# Side-chain swaps in a minibinder against an L-PSP family endoribonuclease

Target, an L-PSP family endoribonuclease: MANHDLDFTPDLDPDSISSDVIGFNGILVSTQIPVRADGSLELGDITVQSECTLQALKVALERAGSSMDRVMHLTIYLTDMAERAAFNEVYKRFFAKPWPVRAAVGVASLAVEGMRVEVTAMAAKG

Starting minibinder, 93 residues: SDAEDAAAASVAAQALEVAREVAEELREEARRRGGRPAASRWVSLEIYDPESDETFSVTLVIFVAPNGTAWYGIKVRTRSGRVRNFYYEEDAR

A model of the two together, with the target as the first chain:
Amino acid sequence: MANHDLDFTPDLDPDSISSDVIGFNGILVSTQIPVRADGSLELGDITVQSECTLQALKVALERAGSSMDRVMHLTIYLTDMAERAAFNEVYKRFFAKPWPVRAAVGVASLAVEGMRVEVTAMAAKG
Amino acid sequence: SDAEDAAAASVAAQALEVAREVAEELREEARRRGGRPAASRWVSLEIYDPESDETFSVTLVIFVAPNGTAWYGIKVRTRSGRVRNFYYEEDAR
């Protein structure tokens, strides 16, 4: 047992080597990729990948007893920064004031071929 | 194939019964502690399906959320090596 103070929400893929959400002292951390509810990857354009990724984040936070309006920080990894405006249009449908702190970062690649976006969030537990 | 999918679904249904028993154990443990802490458990098992005469490798994760809702991830590996994933959400009733 690594730590009795951690809140823990597993990835529902039993073979995953990462957690869906980890929490400590009322702060939750989650990293999400464009994964659909059935566990398959969404590898379409940036808009559908962004919707899929932010929906996955919403579900993960709700399972952990939180919500999207409790996100404090969002780090956004994009494989093509020219697509940032399209991501932002989707983002505005999932968040509202007060806005999370944000960082948008361009990267050469992500873990799976065809992935355009990945996000890491810090949220307050509900 | 349809037959392989049907066998995987039948196996997943059997694994779900195990998952429900585990979820209830987790809920009972929380009650004994006077609270409802989030709890999870991983299970690996093999399930024989008489219709296909095959044994399937099954891994599953059970998560009982703070509000008592159970979430299940069930992964069935067929003889051909294909993986089928089944996800469930069930209230504490």

The site centered on the target's N-terminal stretch, H4 to D15, mostly loop with a short strand from D7 to T9. There the target mixed nonpolar residues (F8, P10, L12, P14) with several aspartates, and its loop residue D38 and helix residue R63 lay nearby. The binder met this surface mainly with side chains from four strands.

All structures and outcomes here were predicted by computer, and none was measured in a binding experiment. Each step was compared with the baseline, meaning the best design up to that point. Residues belong to the binder unless marked as the target's.

## Step 1: W to I at position 42

W42, on the first strand, rested against target F8, P10 and P14. With isoleucine there, the design came out behind in the prediction, and the swap was dropped. No reliable bound arrangement emerged, possibly because a small branched side chain could not span the surface that the broad indole ring had covered.

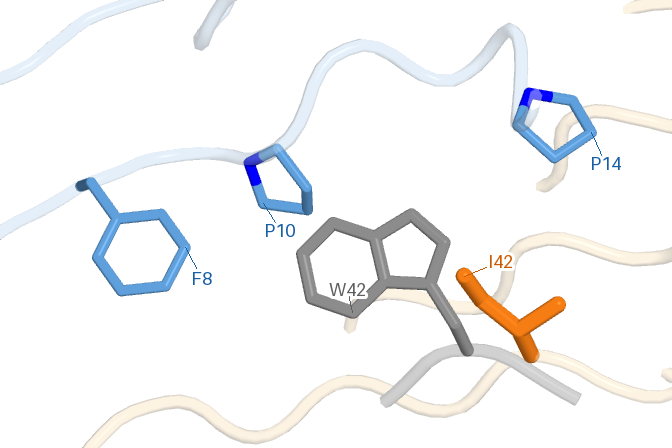
W to I at position 42, with the old side chain in gray, the new one in orange and target F8, P10 and P14 in blue. In every panel, a dashed line is a polar contact in that particular model; only those that persist from model to model count as bonds in the text.

## Step 2: W to Y at position 71

On the third strand, W71 lay against target L12 and R63. Tyrosine outperformed it in silico and became part of the baseline. The new ring touched the same residues, so the contacts did not explain the gain, though a smaller aromatic may have fitted more comfortably between them.

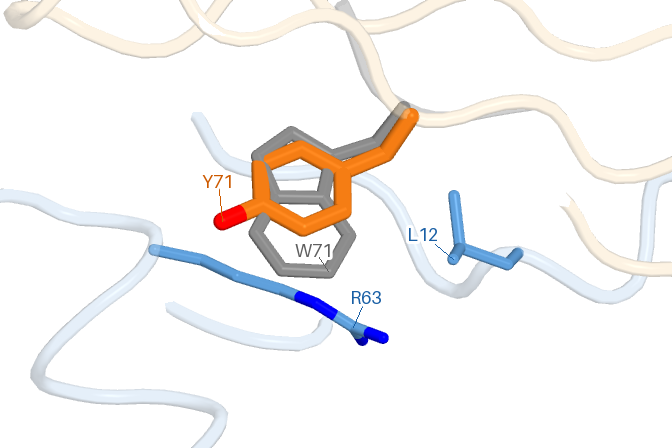
W to Y at position 71, beside target L12 and R63.

## Step 3: G to I at position 73

G73, also on the third strand, only grazed target L12 and P14. The swap to isoleucine was expected to reduce affinity sharply and was discarded. The binder could no longer be placed with confidence, suggesting that the target's loop needed the room left by glycine's lack of a side chain.

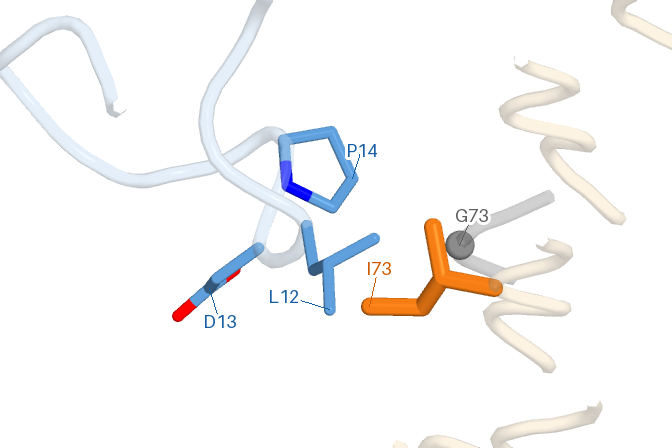
G to I at position 73, with target L12, D13 and P14.

## Step 4: F to Y at position 63

F63, on the second strand, contacted target T9, P10 and R63. Tyrosine came out about level in the prediction, so phenylalanine stayed. The new residue kept that packing and added hydrogen bonds to target T9 and the backbone of target R63. These may only have repaid the cost of taking the hydroxyl out of water.

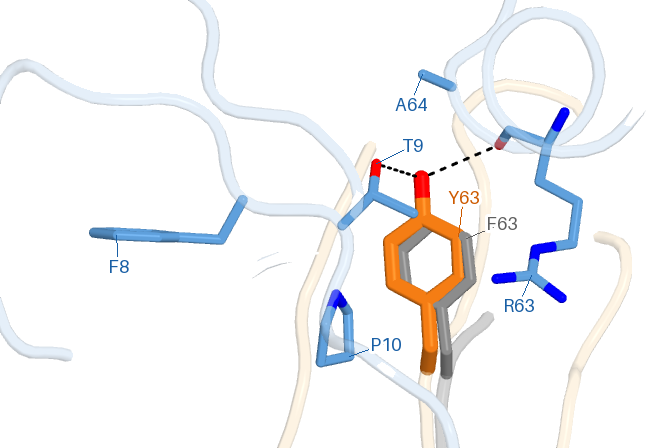
F to Y at position 63, near target T9, P10 and R63.

## Step 5: S to P at position 40

S40 sat in a loop and touched target P10. Proline came out far ahead in the prediction and was carried forward. It reached target F8 as well as P10, while the binder's W42 gained a hydrogen bond to the backbone of target P14. The proline ring probably offered a better nonpolar match, and may also have stiffened the loop leading into the first strand.

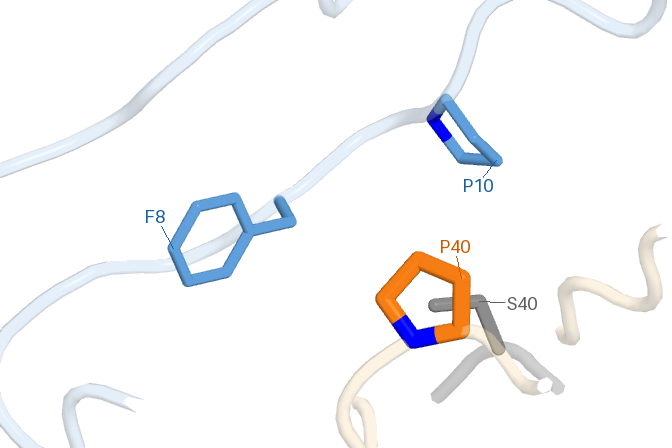
S to P at position 40, next to target F8 and P10.

## Step 6: G to F at position 73

Phenylalanine replaced the glycine that lightly brushed target L12 and P14. This variant underperformed badly in silico, leaving the baseline unchanged. As with isoleucine, there was no trustworthy model of the complex, and crowding of the target's loop was the likely cause.

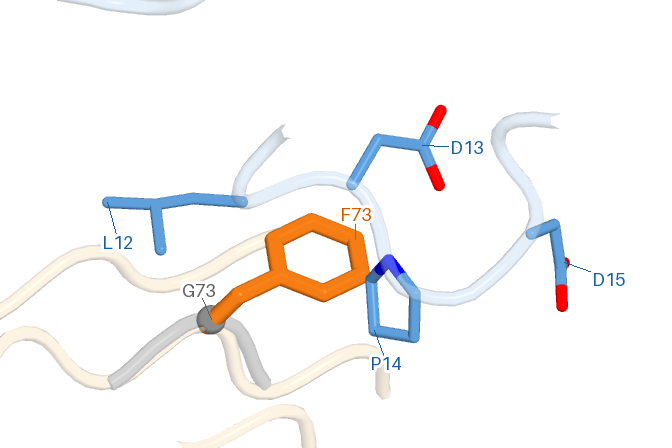
G to F at position 73, laid onto the earlier design's pose, with target L12, D13, P14 and D15.

## Step 7: R to Y at position 36

From its loop, R36 formed a salt bridge with target D7 and hydrogen bonds to the backbone of target H4 and D5. Tyrosine was expected to reduce affinity and was not kept. It hydrogen-bonded to target D7 but lost the backbone contacts. A neutral ring presumably could not replace arginine's charge and its spread of hydrogen-bond donors.

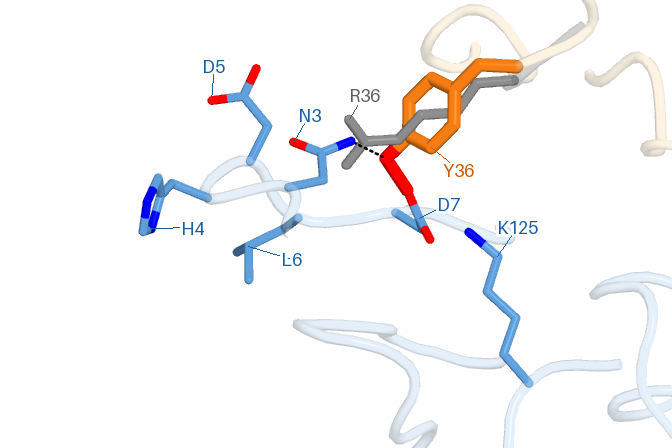
R to Y at position 36, alongside target H4, D5 and D7.

## Step 8: R to K at position 77

R77, on the third strand, paired its charge with target D15. Lysine made little difference in silico, and arginine remained. The lysine held no lasting contact with the target, so the salt bridge seemed dispensable, perhaps because the binder's K75 also engaged that aspartate.

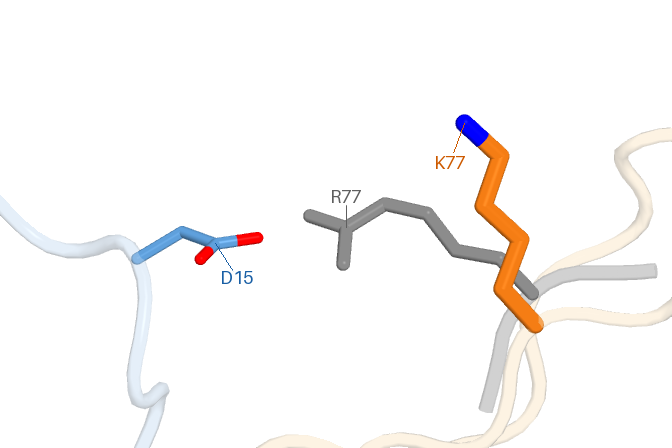
R to K at position 77, with target D15.

## Step 9: T to S at position 59

T59, on the second strand, leaned on target P14. The serine version roughly tied with the baseline in the prediction and was not adopted. Serine still touched that proline, which suggested that threonine's extra methyl group contributed little.

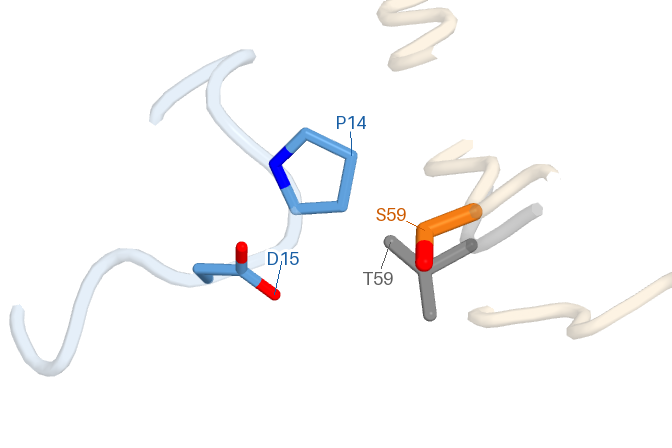
T to S at position 59, near target P14 and D15.

## Step 10: F to L at position 63 and Y to R at position 87

In the baseline, F63 covered target T9 and P10, while Y87, on the fourth strand, met target L12 and D38. Together the swaps fell far behind in the prediction, and neither was kept.

L63 retained target T9 but lost P10. R87 formed a salt bridge with target D11 and touched target L12 and G39. Elsewhere, W42 picked up target F8, R36 lost its salt bridge with target D7, and P66 parted from target A64. Such scattered changes suggested that the binder had shifted, but this step alone could not assign the loss to either swap.

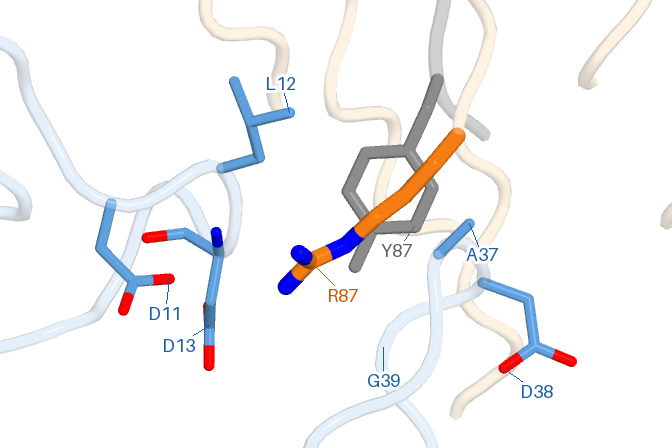
Y to R at position 87, with target D11, L12, D38 and G39.

## Step 11: W to I at position 42 and K to N at position 75

W42 lay against target P10 and P14 and hydrogen-bonded to the latter's backbone. K75, on the third strand, formed salt bridges with target D13 and D15 and touched target P14. The double swap was expected to reduce affinity greatly and was set aside.

No dependable binding geometry came out. Removing both the large ring and the positive charge plausibly weakened the modelled grip around target P14, although the lysine swap was never tested alone.

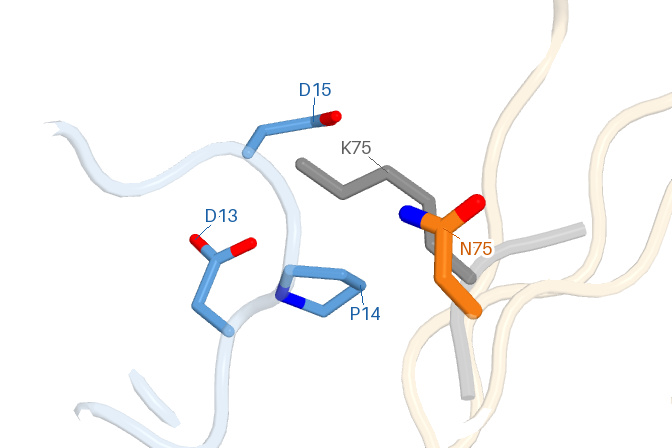
K to N at position 75, beside target D13, P14 and D15.

## Step 12: L to F at position 60 and F to I at position 63

Both positions lay on the second strand, where L60 skimmed target P14 and F63 rested on target T9 and P10. The pair underperformed the baseline by a wide margin in silico and was dropped. The binder's placement was too uncertain to read contacts from. Added bulk at 60, loss of the ring at 63, or both could have been responsible.

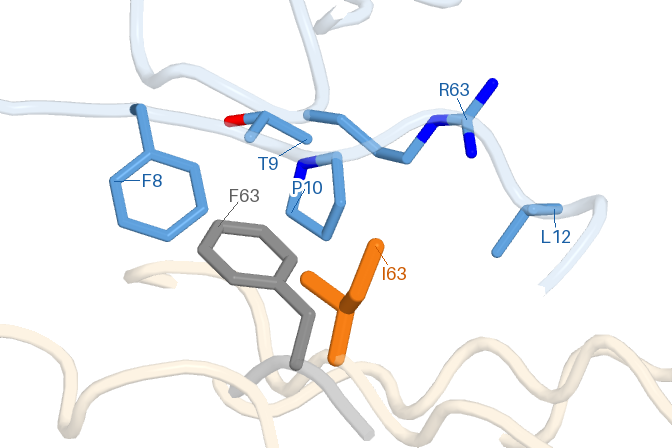
F to I at position 63, near target T9, P10 and R63.

## Step 13: L to M at position 60 and Y to R at position 87

L60 had only marginal contact with target P14, and Y87 sat against target L12 and D38. This combination was expected to enhance affinity, and both swaps entered the baseline.

M60 and R87 touched the same residues as their predecessors, leaving the gain unexplained by contacts. Arginine may have suited the acidic surroundings, or flexible methionine may have eased packing, but neither was isolated. Since R87 was tolerated here, leucine at 63 became the likelier culprit in step 10.

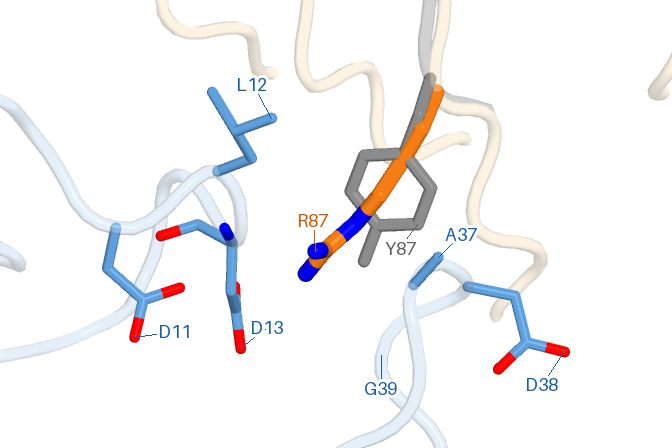
Y to R at position 87, among target D11, L12, D13 and D38.

## Step 14: G to A at position 73

Alanine added a methyl group where G73 just reached target L12 and P14. The design came out far behind in the prediction, so glycine stayed. A73 pressed on target L12, while V61 lost its contact with that leucine. R36 gained packing on target D5, and R87 a hydrogen bond to the backbone of target L12. Even a methyl apparently sufficed to nudge the target's loop out of its seat.

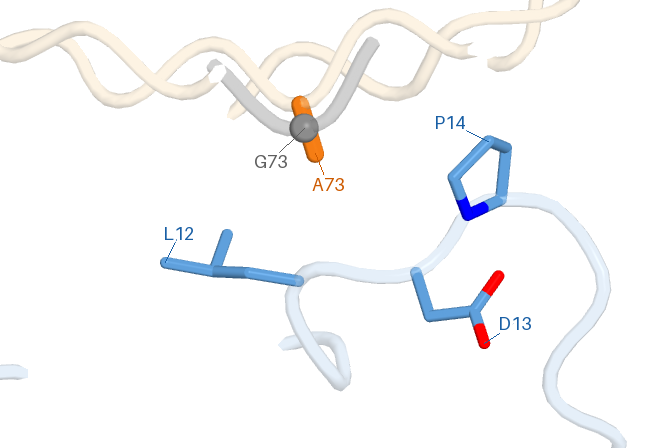
G to A at position 73, beside target L12, D13 and P14.

## Step 15: F to M at position 63

Methionine took the place of the ring lying on target T9 and P10. It underperformed in silico and was not retained. M63 kept those contacts, but R36 lost its hydrogen bonds to the backbone of target H4 and D5. A flat, rigid ring may have positioned the target's N-terminal stretch better, which would also explain why tyrosine was tolerated.

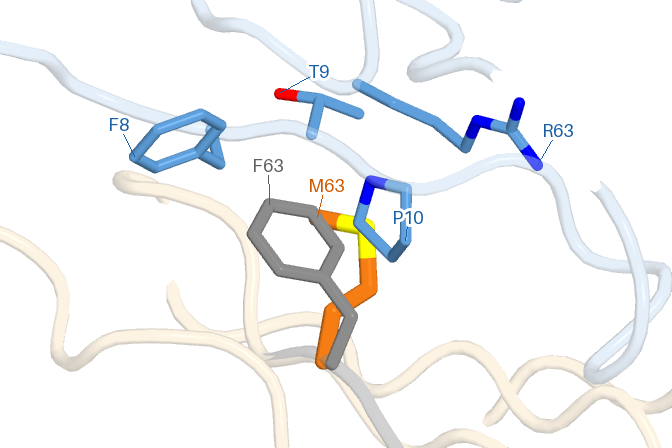
F to M at position 63, with target F8, T9, P10 and R63.

## Step 16: V to L at position 61

V61, on the second strand, nestled among target P10, L12 and P14. Leucine was expected to reduce affinity, and the baseline stood. It reached the same residues, but T59 lost touch with target P14, as though the longer side chain had propped the loop away from the sheet.

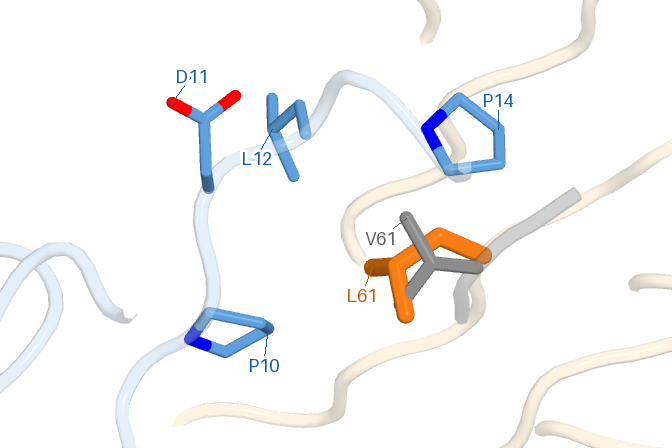
V to L at position 61, among target P10, L12 and P14.

## The resulting design

The best design was the baseline from step 13, which came out far ahead of the start in the prediction and had a confidently modelled interface. It carried S to P at position 40, L to M at position 60, W to Y at position 71 and Y to R at position 87.

Final sequence: SDAEDAAAASVAAQALEVAREVAEELREEARRRGGRPAAPRWVSLEIYDPESDETFSVTMVIFVAPNGTAYYGIKVRTRSGRVRNFRYEEDAR

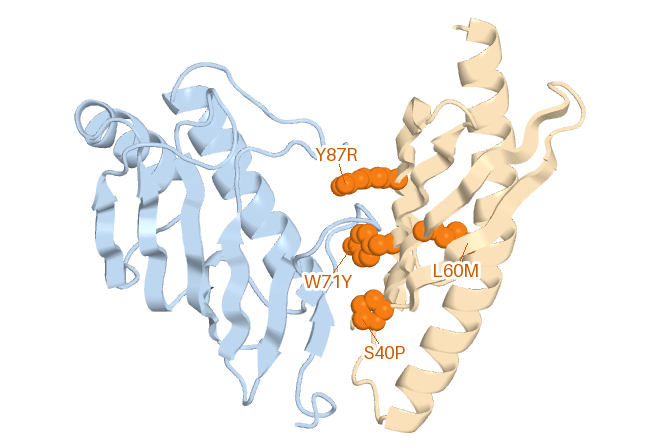
The whole final complex, with the target in pale blue, the binder in pale orange and side chains that differ from the start as orange spheres.

## What this target wanted from a binder

The predictions favored a close, largely nonpolar fit around target F8 to P14. On the binder, that meant proline at 40, tryptophan at 42, compact valine at 61, phenylalanine or tyrosine at 63, tyrosine at 71 and glycine at 73.

Around this core, they favored positive charge near the target's aspartates: arginine at 36 and, with support only from paired swaps, lysine at 75 and arginine at 87, the latter together with methionine at 60. Positions 59 and 77 tolerated conservative swaps.

The changes to avoid, by these predictions, were adding a side chain at 73, lengthening the one at 61, replacing the rings at 42 or 63 with aliphatic groups, and trading the arginine at 36 for a neutral ring.